Minibinder substitutions against a Gillisia TIGR02256 family protein

A tyrosine in a proline-rich loop was the landmark of this site, which also took in a short stretch of helix and an exposed strand edge. The target was an integrative and conjugative element protein (TIGR02256 family) from Gillisia sp. Hel_I_86, possibly a single domain of it. All structures and binding effects here are model predictions, so experiments might show otherwise.

Target sequence: MFRMQLVDVLYHKSVLEVFSSEIEKFGLIETGGVLLGYNQNNQLIITRATDGGPKAIHEDFYFQADSHYIDMIIDMEYANSDGKIGYVGEWHSHPQIYPTPSEVDLNSLLEITESSKTTNILLIIGAVDFDNTKFIDQTISIIKKFNENKFYSLNQIIF

Starting 63-residue minibinder: QEYEIDESGPLFVIVFPNASDEKTREMAEQNVENLKKMGYSVNAYEEGDEIYIEFRKLKRKKR

This is the structural model for those sequences.
């Protein structure tokens, strides 16, 4: 009997640059954005991350992206890629050393996965600044597949 | 102050593949502890090379 599991989530290195830049700006205040890319068989390819936009809400335990700004970026990327690159999920920071998804996070991931009928990802970055603690120490990548009732925490591969 | 499992609420299941990987185990363990602090009933176990974290809200039993 063989394993049926997805291999990993692949991130273009530019995605990490956005994470670092945003977390340096906001510190322990939550920040985030959306993830753009595509699916191929057993892999989810992340080619771009956004910031939250000028009207995003950043709070100690809450983040909400600027939906108009986000929609414009998604539309531009879709057009520029001839429909090959689109929304694949979201990312945001938590002021936790070991980031953990909330019920709200998982429900949002579930809802978008069901409405889009595609595999989606939630990436949460532990953003802490407590003396000798790094801003980006731990991350968790959570995948939801359409028509499956489980969430998966998968490995991350940089390309 | 007495609590019970909220069986009317959703059951969440997060699967961590590669249970033999030390970083995976540490992340799963810390997520269990965080979920408990967040007020969830958590059941974690290993099956094959995977770690399963099942959790559901608690609610107050008496009002």
């Amino acid at each position: 009997m063989f394993r049926m599991q997805l291999v990993d989530v692949l991130y273009h290195k530019s995605v990490l640059e956005v994470f670092s830049s945003e977390i340096e700006k906001f510190g322990l205040i939550e920040t985030g954005g959306v993830l753009l890319g595509y699916n191929q068989n057993n892999q989810l390819i992340i080619t771009r991350a956004t910031d939250g936009g000028p009207k995003a809400i950043h709070e100690d335990f809450y983040f909400q992206a600027d939906s108009h700004y986000i929609d414009m970026i998604i539309d531009m990327e879709y057009a520029n890629s001839d429909g090959k690159i689109g929304y694949v999920g979201e990312w945001h920071s938590h002021p936790q050393i070991y980031p953990t998804p909330s019920e709200v996070d998982l429900n949002s991931l579930l809802e978008i996965t069901e409405s889009s009928k595609t595999t989606n990802i939630l990436l949460i970055i532990g953003a802490v600044d407590f003396d000798n603690t790094k801003f980006i120490d731990q991350t968790i990548s959570i995948i939801k597949k359409f028509n499956e009732n489980k969430f998966y925490s998968l490995n991350q591969i940089i390309f | 102050q007495e609590y019970e499992i909220d069986e009317s609420g959703p059951l969440f299941v997060i699967v961590f593949p590669n249970a033999s990987d030390e970083k995976t185990r540490e992340m799963a363990e810390q997520n269990v502890e965080n979920l408990k602090k967040m007020g969830y009933s958590v059941n974690a176990y290993e099956e094959g090379d995977e770690i399963y974290i099942e959790f559901r809200k608690l609610k107050r039993k008496k009002r």

The binder's second strand paired with the target's backbone at F151 and S153, while its first helix lay along the target loop from Y98 to S102. Each trial altered the binder and was compared with the template, meaning the best design up to that point.

Trial 1. I14F, N34V and M38I were made together. I14, on the pairing strand, only grazed target P101, L106, F151 and S153. On the helix, N34 hydrogen-bonded to target T100 and the Y98 backbone, and M38 rested against target S102. Predicted effect on affinity: strongly detrimental. No reliable complex emerged. Valine cannot make the amide's hydrogen bonds and phenylalanine may have crowded the interface, but neither was tried alone.

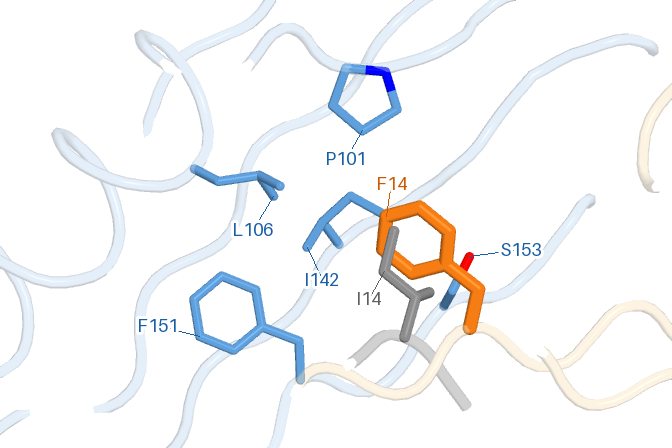
I14F near target P101, L106, I142, F151 and S153, with the old side chain gray, the new one orange and target residues blue. Throughout, dashed lines are the polar contacts of just the one model drawn; a bond that most other predictions lack is treated as absent in the text.

Trial 2. F16P replaced a pairing-strand residue that lay against target I140 and S153. Relative to the template, F16P was predicted to bind far worse, and its placement was uncertain. Proline removes both the aromatic ring and a backbone NH, so it likely gave up hydrophobic contact and distorted the strand.

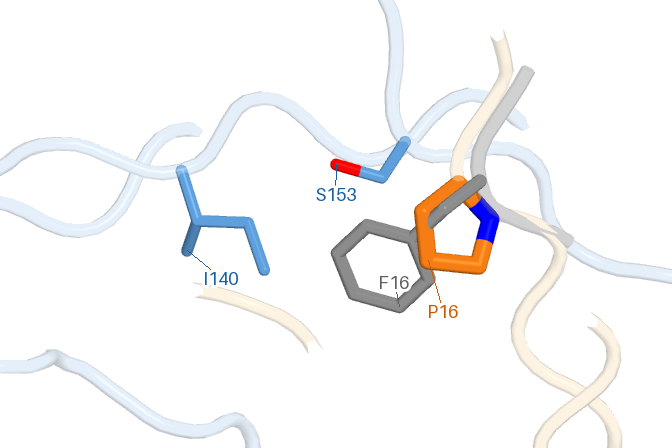
F16P, laid onto the template's pose, with target I140 and S153.

Trial 3. E26S, N31G and F55N altered three contacts. On the helix, E26 hydrogen-bonded to target Y98, and N31 to target T100 and the P99 backbone. F55, on the fourth strand, met target L106. The mutant was expected to bind much less avidly than the template. It had no convincing docked position, perhaps because three side chains shrank at once and glycine weakened the helix.

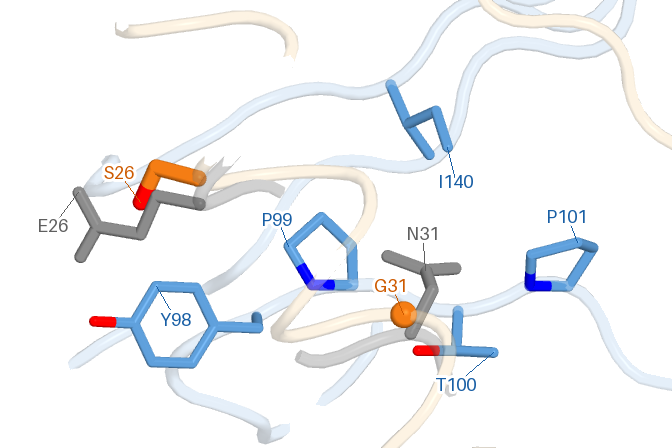
N31G and E26S by target Y98, P99, T100 and P101.

Trial 4. N31T changed only the asparagine bonded to target P99 and T100. With N31T, the binder was predicted to hold the target about as firmly. The threonine just brushed target Y98, T100 and I140. Binder I14 reached target I142, while F12 lost target N107 and E26 stopped lying against target Y98. The hydrogen bonds of N31 thus seemed dispensable when the replacement was small.

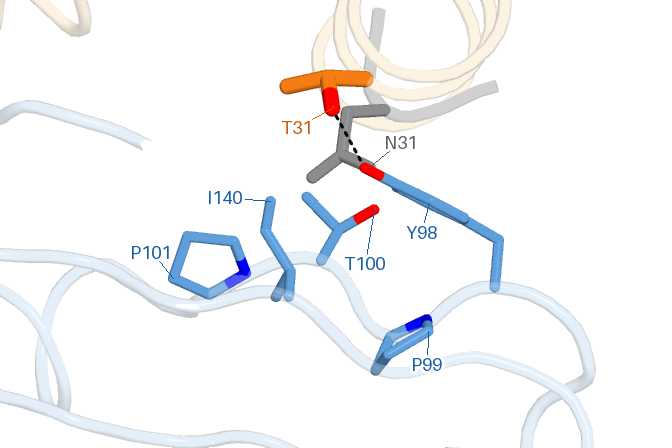
N31T among target Y98, P99, T100, P101 and I140.

Trial 5. M38K put a charge on the helix where methionine met target S102. Effect on affinity: essentially none expected. The lysine only skimmed target T100, suggesting that the original contact contributed little.

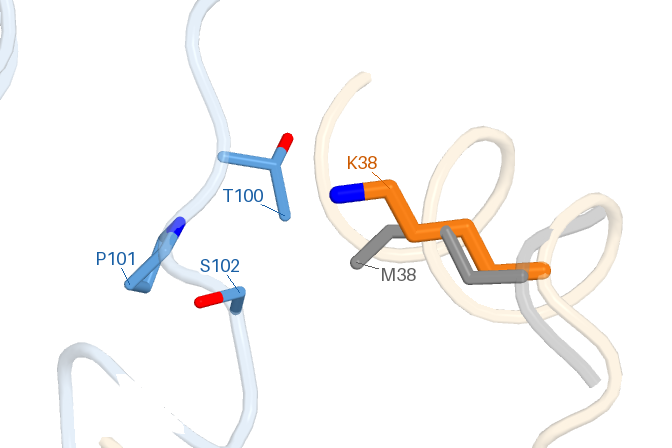
M38K beside target T100, P101 and S102.

Trial 6. P17K, M27K and Y52I came together. P17, on the pairing strand, touched target L154; M27, on the helix, touched target Y98 and Q138; and Y52, on the fourth strand, touched target K150. Relative to the template, the variant was predicted to bind about the same. K17 still met L154, K27 hydrogen-bonded to the target's T139 backbone, and I52 made no lasting contact. The new bond may have offset the lost packing.

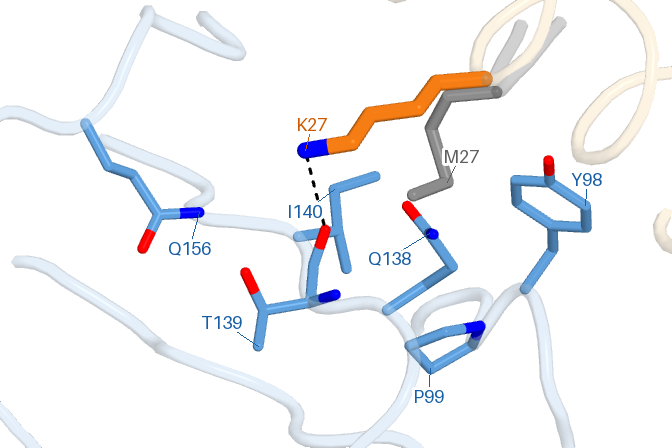
M27K with target Y98, Q138, T139 and I140.

Trial 7. F12N removed a pairing-strand ring that covered E103, L106 and N107 on the target helix. The mutant was expected to bind about as avidly as the template. N12 kept the L106 contact and hydrogen-bonded to E103. Binder I14 also settled against target L106, and binder Y40 and K57 against target E103. This partly polar patch apparently accepted an amide in place of a ring.

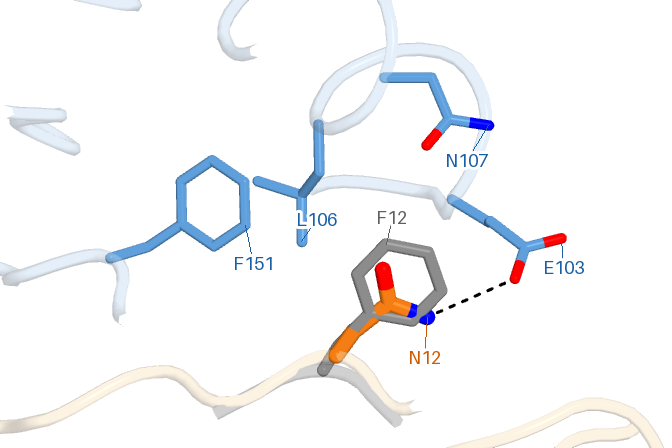
F12N facing target E103, L106, N107 and F151.

Trial 8. I14D, L35F and D49E were combined. I14 lightly touched target P101, L106, F151 and S153, helix residue L35 met target T100, and loop residue D49 had no stable partner. With these, the binder was predicted to hold the target far less firmly. It docked differently, with D14 grazing target T139 and I140, F35 against target T100 and P101, and E49 still free. A charge in the mostly hydrophobic surroundings of position 14 was a plausible cause, though not an isolated one.

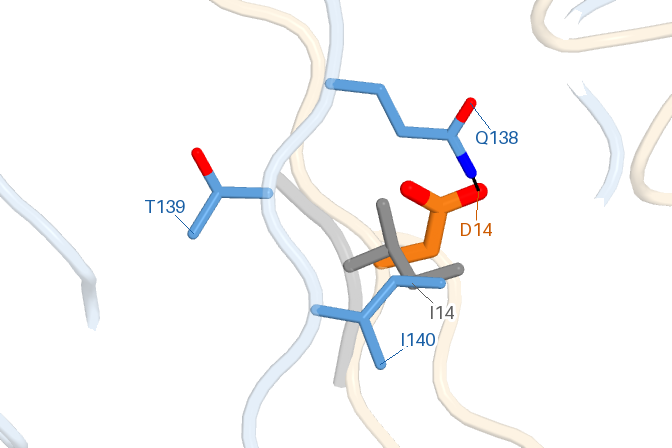
I14D near target Q138, T139 and I140, with the old binder laid onto the new pose.

Trial 9. F16I, E26P and D49F replaced the ring against target I140 and S153, the glutamate bonded to target Y98, and the free loop aspartate. Predicted effect on affinity: severely detrimental. No binding mode could be trusted. Proline may have disrupted the helix, and isoleucine may have covered I140 less well.

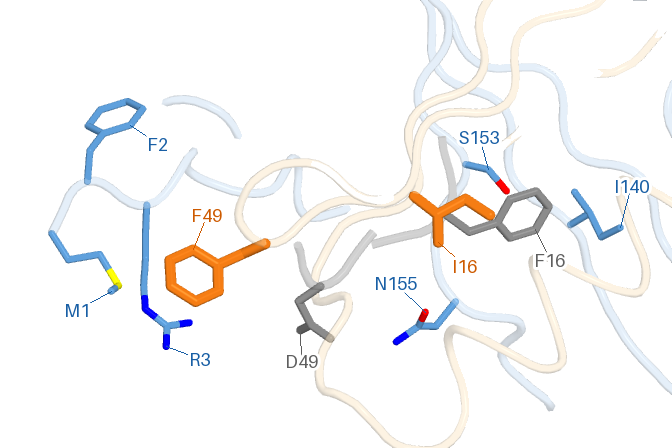
F16I and D49F with target M1, F2, R3, I140, S153 and N155.

Trial 10. F12L, N34Q and Y52F were made at once. F12 covered target E103, L106 and N107, N34 bonded to target Y98 and T100, and Y52 touched target K150. Relative to the template, the variant was predicted to bind worse. The binder shifted, bringing M27 against target P99. L12 had only faint contact with target L106 and F151, as did F52 with K150, and Q34 touched T100 without either hydrogen bond. Since changes at 12 and 52 had been tolerated before, the longer amide at 34 was a reasonable but unproven suspect.

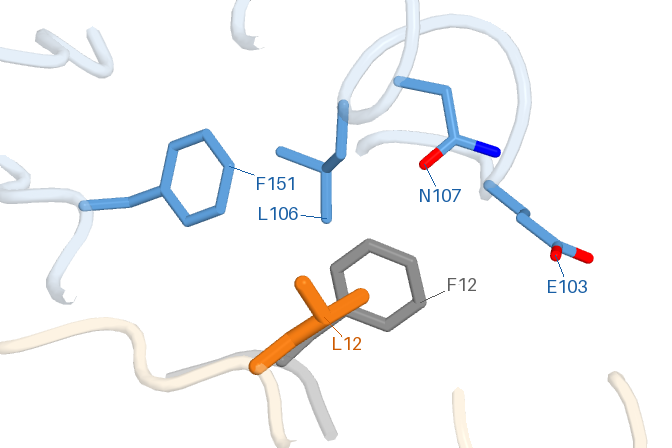
F12L with target E103, L106, N107 and F151.

Trial 11. N31Y placed a large ring where asparagine bonded to target P99 and T100. The mutant was expected to bind less avidly than the template. Y31 lay against target T100 and P101 without hydrogen bonds, and binder E26 no longer rested on target Y98. Threonine had incurred similar losses harmlessly, so bulk was the likelier problem.

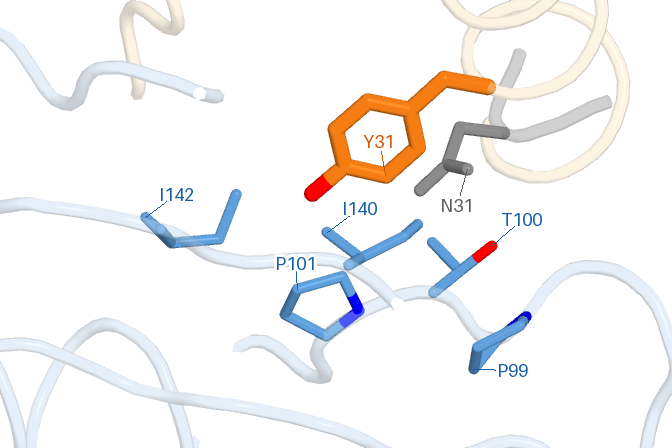
N31Y against target P99, T100, P101, I140 and I142.

Trial 12. N18S changed a loop residue just past the pairing strand that had no consistent target contact. With N18S, the binder was predicted to hold the target about as firmly. Serine found no partner either, which probably explained the indifference.

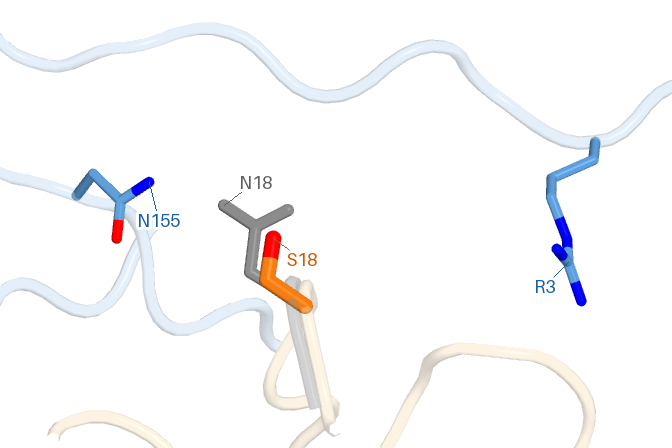
N18S with target R3 and N155.

Trial 13. V13L, N18E and K57R were combined. V13 leaned on target K150 and paired with the F151 backbone, N18 was unengaged, and loop residue K57 formed a salt bridge with target E103. Predicted effect on affinity: beneficial. This variant became the template. L13 and R57 kept their predecessors' contacts, and E18 stayed free. Binder I14 gained contact with target L106, M38 with target T100, and Y40 with target E103. Leucine's reach or arginine's broader charged group may have seated the binder more closely, but no substitution could be credited alone.

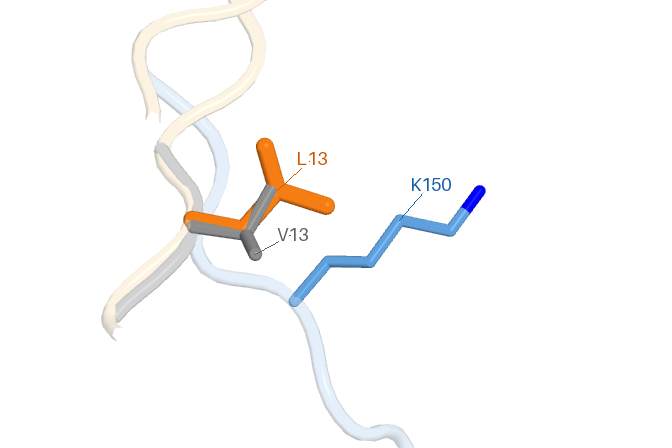
V13L beside target K150.

Trial 14. F55M replaced the fourth-strand ring that met target L106. Relative to the new template, F55M was predicted to bind better, and it was carried forward. M55 kept that contact, and binder F12 now also reached target F151. A flexible hydrophobic chain may have let the neighbouring side chains fit together more snugly.

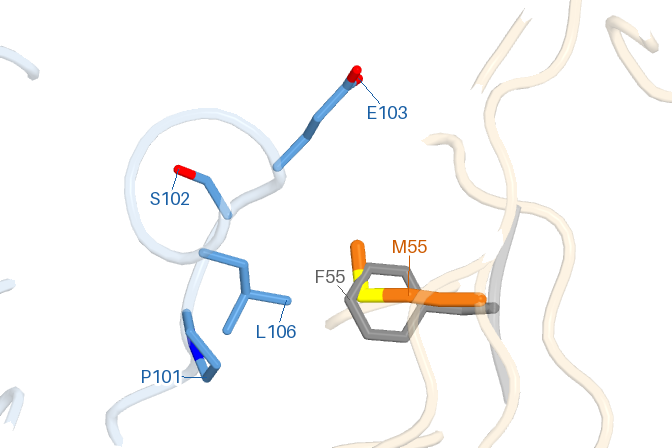
F55M with target P101, S102, E103 and L106.

Trial 15. P10A, K23Q and E26M came together. Loop residue P10 grazed target E103, while on the helix K23 hydrogen-bonded to target Q138 and E26 to target Y98. The mutant was expected to bind far less avidly than the template. The binder moved: A10 met target L110, Q23 and M26 only brushed target V128 and Y98 respectively, and M38 left target T100. Losing both hydrogen bonds may have unmoored that end of the helix.

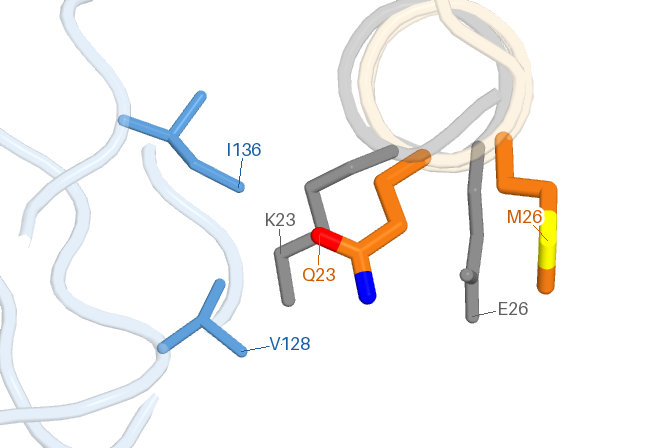
K23Q and E26M with target V128 and I136, the old binder laid onto the new pose.

Trial 16. P10D, L13K and V15Y were made together. P10 lay near target E103. L13 and V15 both touched target K150 and paired with the F151 backbone, and V15 also touched target Y152 and paired with S153. With these, the binder was predicted to hold the target much less firmly. It docked another way, with D10 skimming target M72 and neither K13 nor Y15 engaged. Like charges beside E103 and K150, or tyrosine's bulk, could have undone the strand pairing.

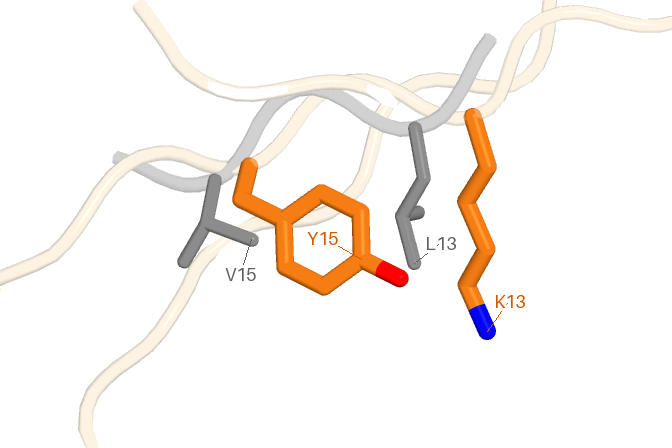
V15Y and L13K, with the old binder laid onto the new pose and no target residue close enough to draw.

Trial 17. P17F replaced the proline at the end of the pairing strand, which in this template touched target L6. Predicted effect on affinity: strongly detrimental. The complex could not be modelled with confidence. Lysine had been tolerated here in an earlier combination, so the rigid, bulky ring was a likelier cause than the loss of proline.

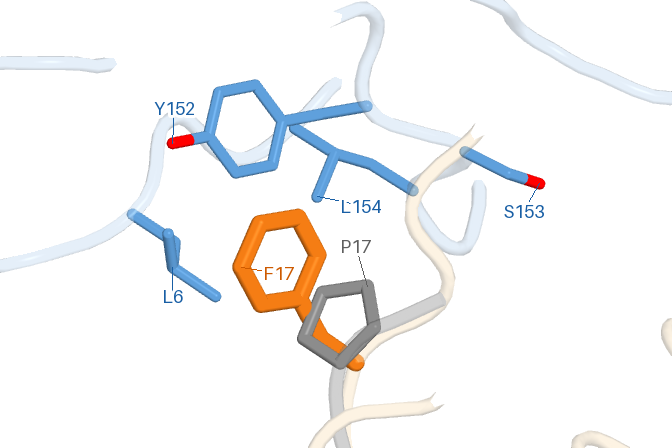
P17F, laid onto the template's pose, with target L6, Y152, S153 and L154.

Trial 18. F12L, V15L and Y52W were combined. F12 covered target E103, L106, N107 and F151, V15 paired with the target strand beside K150 and Y152, and Y52 grazed target K150. Relative to the template, the variant was predicted to bind far worse. No dependable pose resulted. Two larger side chains near K150 may have obstructed the pairing, though F12L could also have contributed.

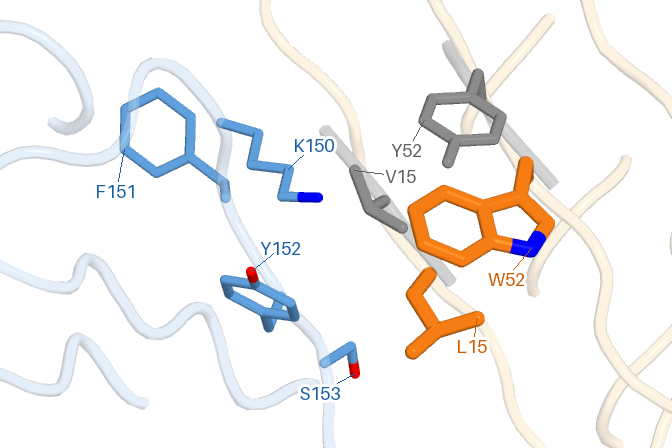
V15L and Y52W along target K150, F151, Y152 and S153.

The best design came from trial 14 and carried V13L, N18E, F55M and K57R. It was predicted to bind far better than the starting design, through a confidently modelled interface.

Final sequence: QEYEIDESGPLFLIVFPEASDEKTREMAEQNVENLKKMGYSVNAYEEGDEIYIEMRRLKRKKR

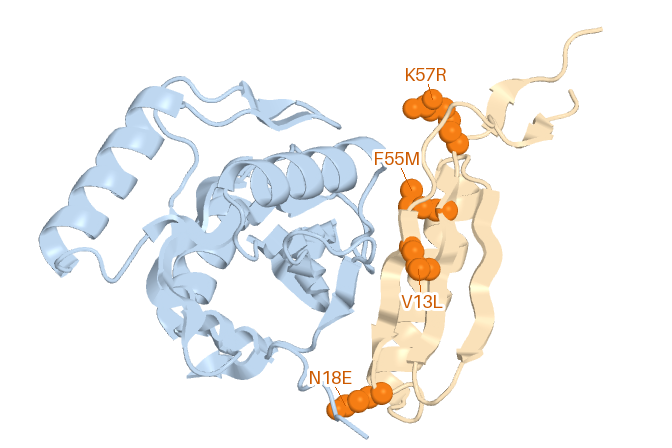
The final complex, with the target pale blue, the binder pale orange and side chains that differ from the start as orange spheres.

The predictions favored a binder strand paired with target F151 and S153, with leucine at 13, compact valine at 15 and phenylalanine at 16 against target I140. Target L106 suited hydrophobic partners, namely I14 and a flexible methionine at 55, while position 12 accepted phenylalanine or asparagine. Target E103 was met by binder R57 and Y40. Along the helix, the favored design kept polar K23, E26 and N34 bonded to target Q138, Y98 and T100, with a small residue at 31. Positions 18 and 38 appeared more forgiving.

The predictions argued against proline at 16 and aromatic rings at 17 or 31. Less certainly, because these changes came only in combinations, they disfavored enlarging 15, putting a ring or an acid at 14, putting lysine at 13, and replacing E26 or N34.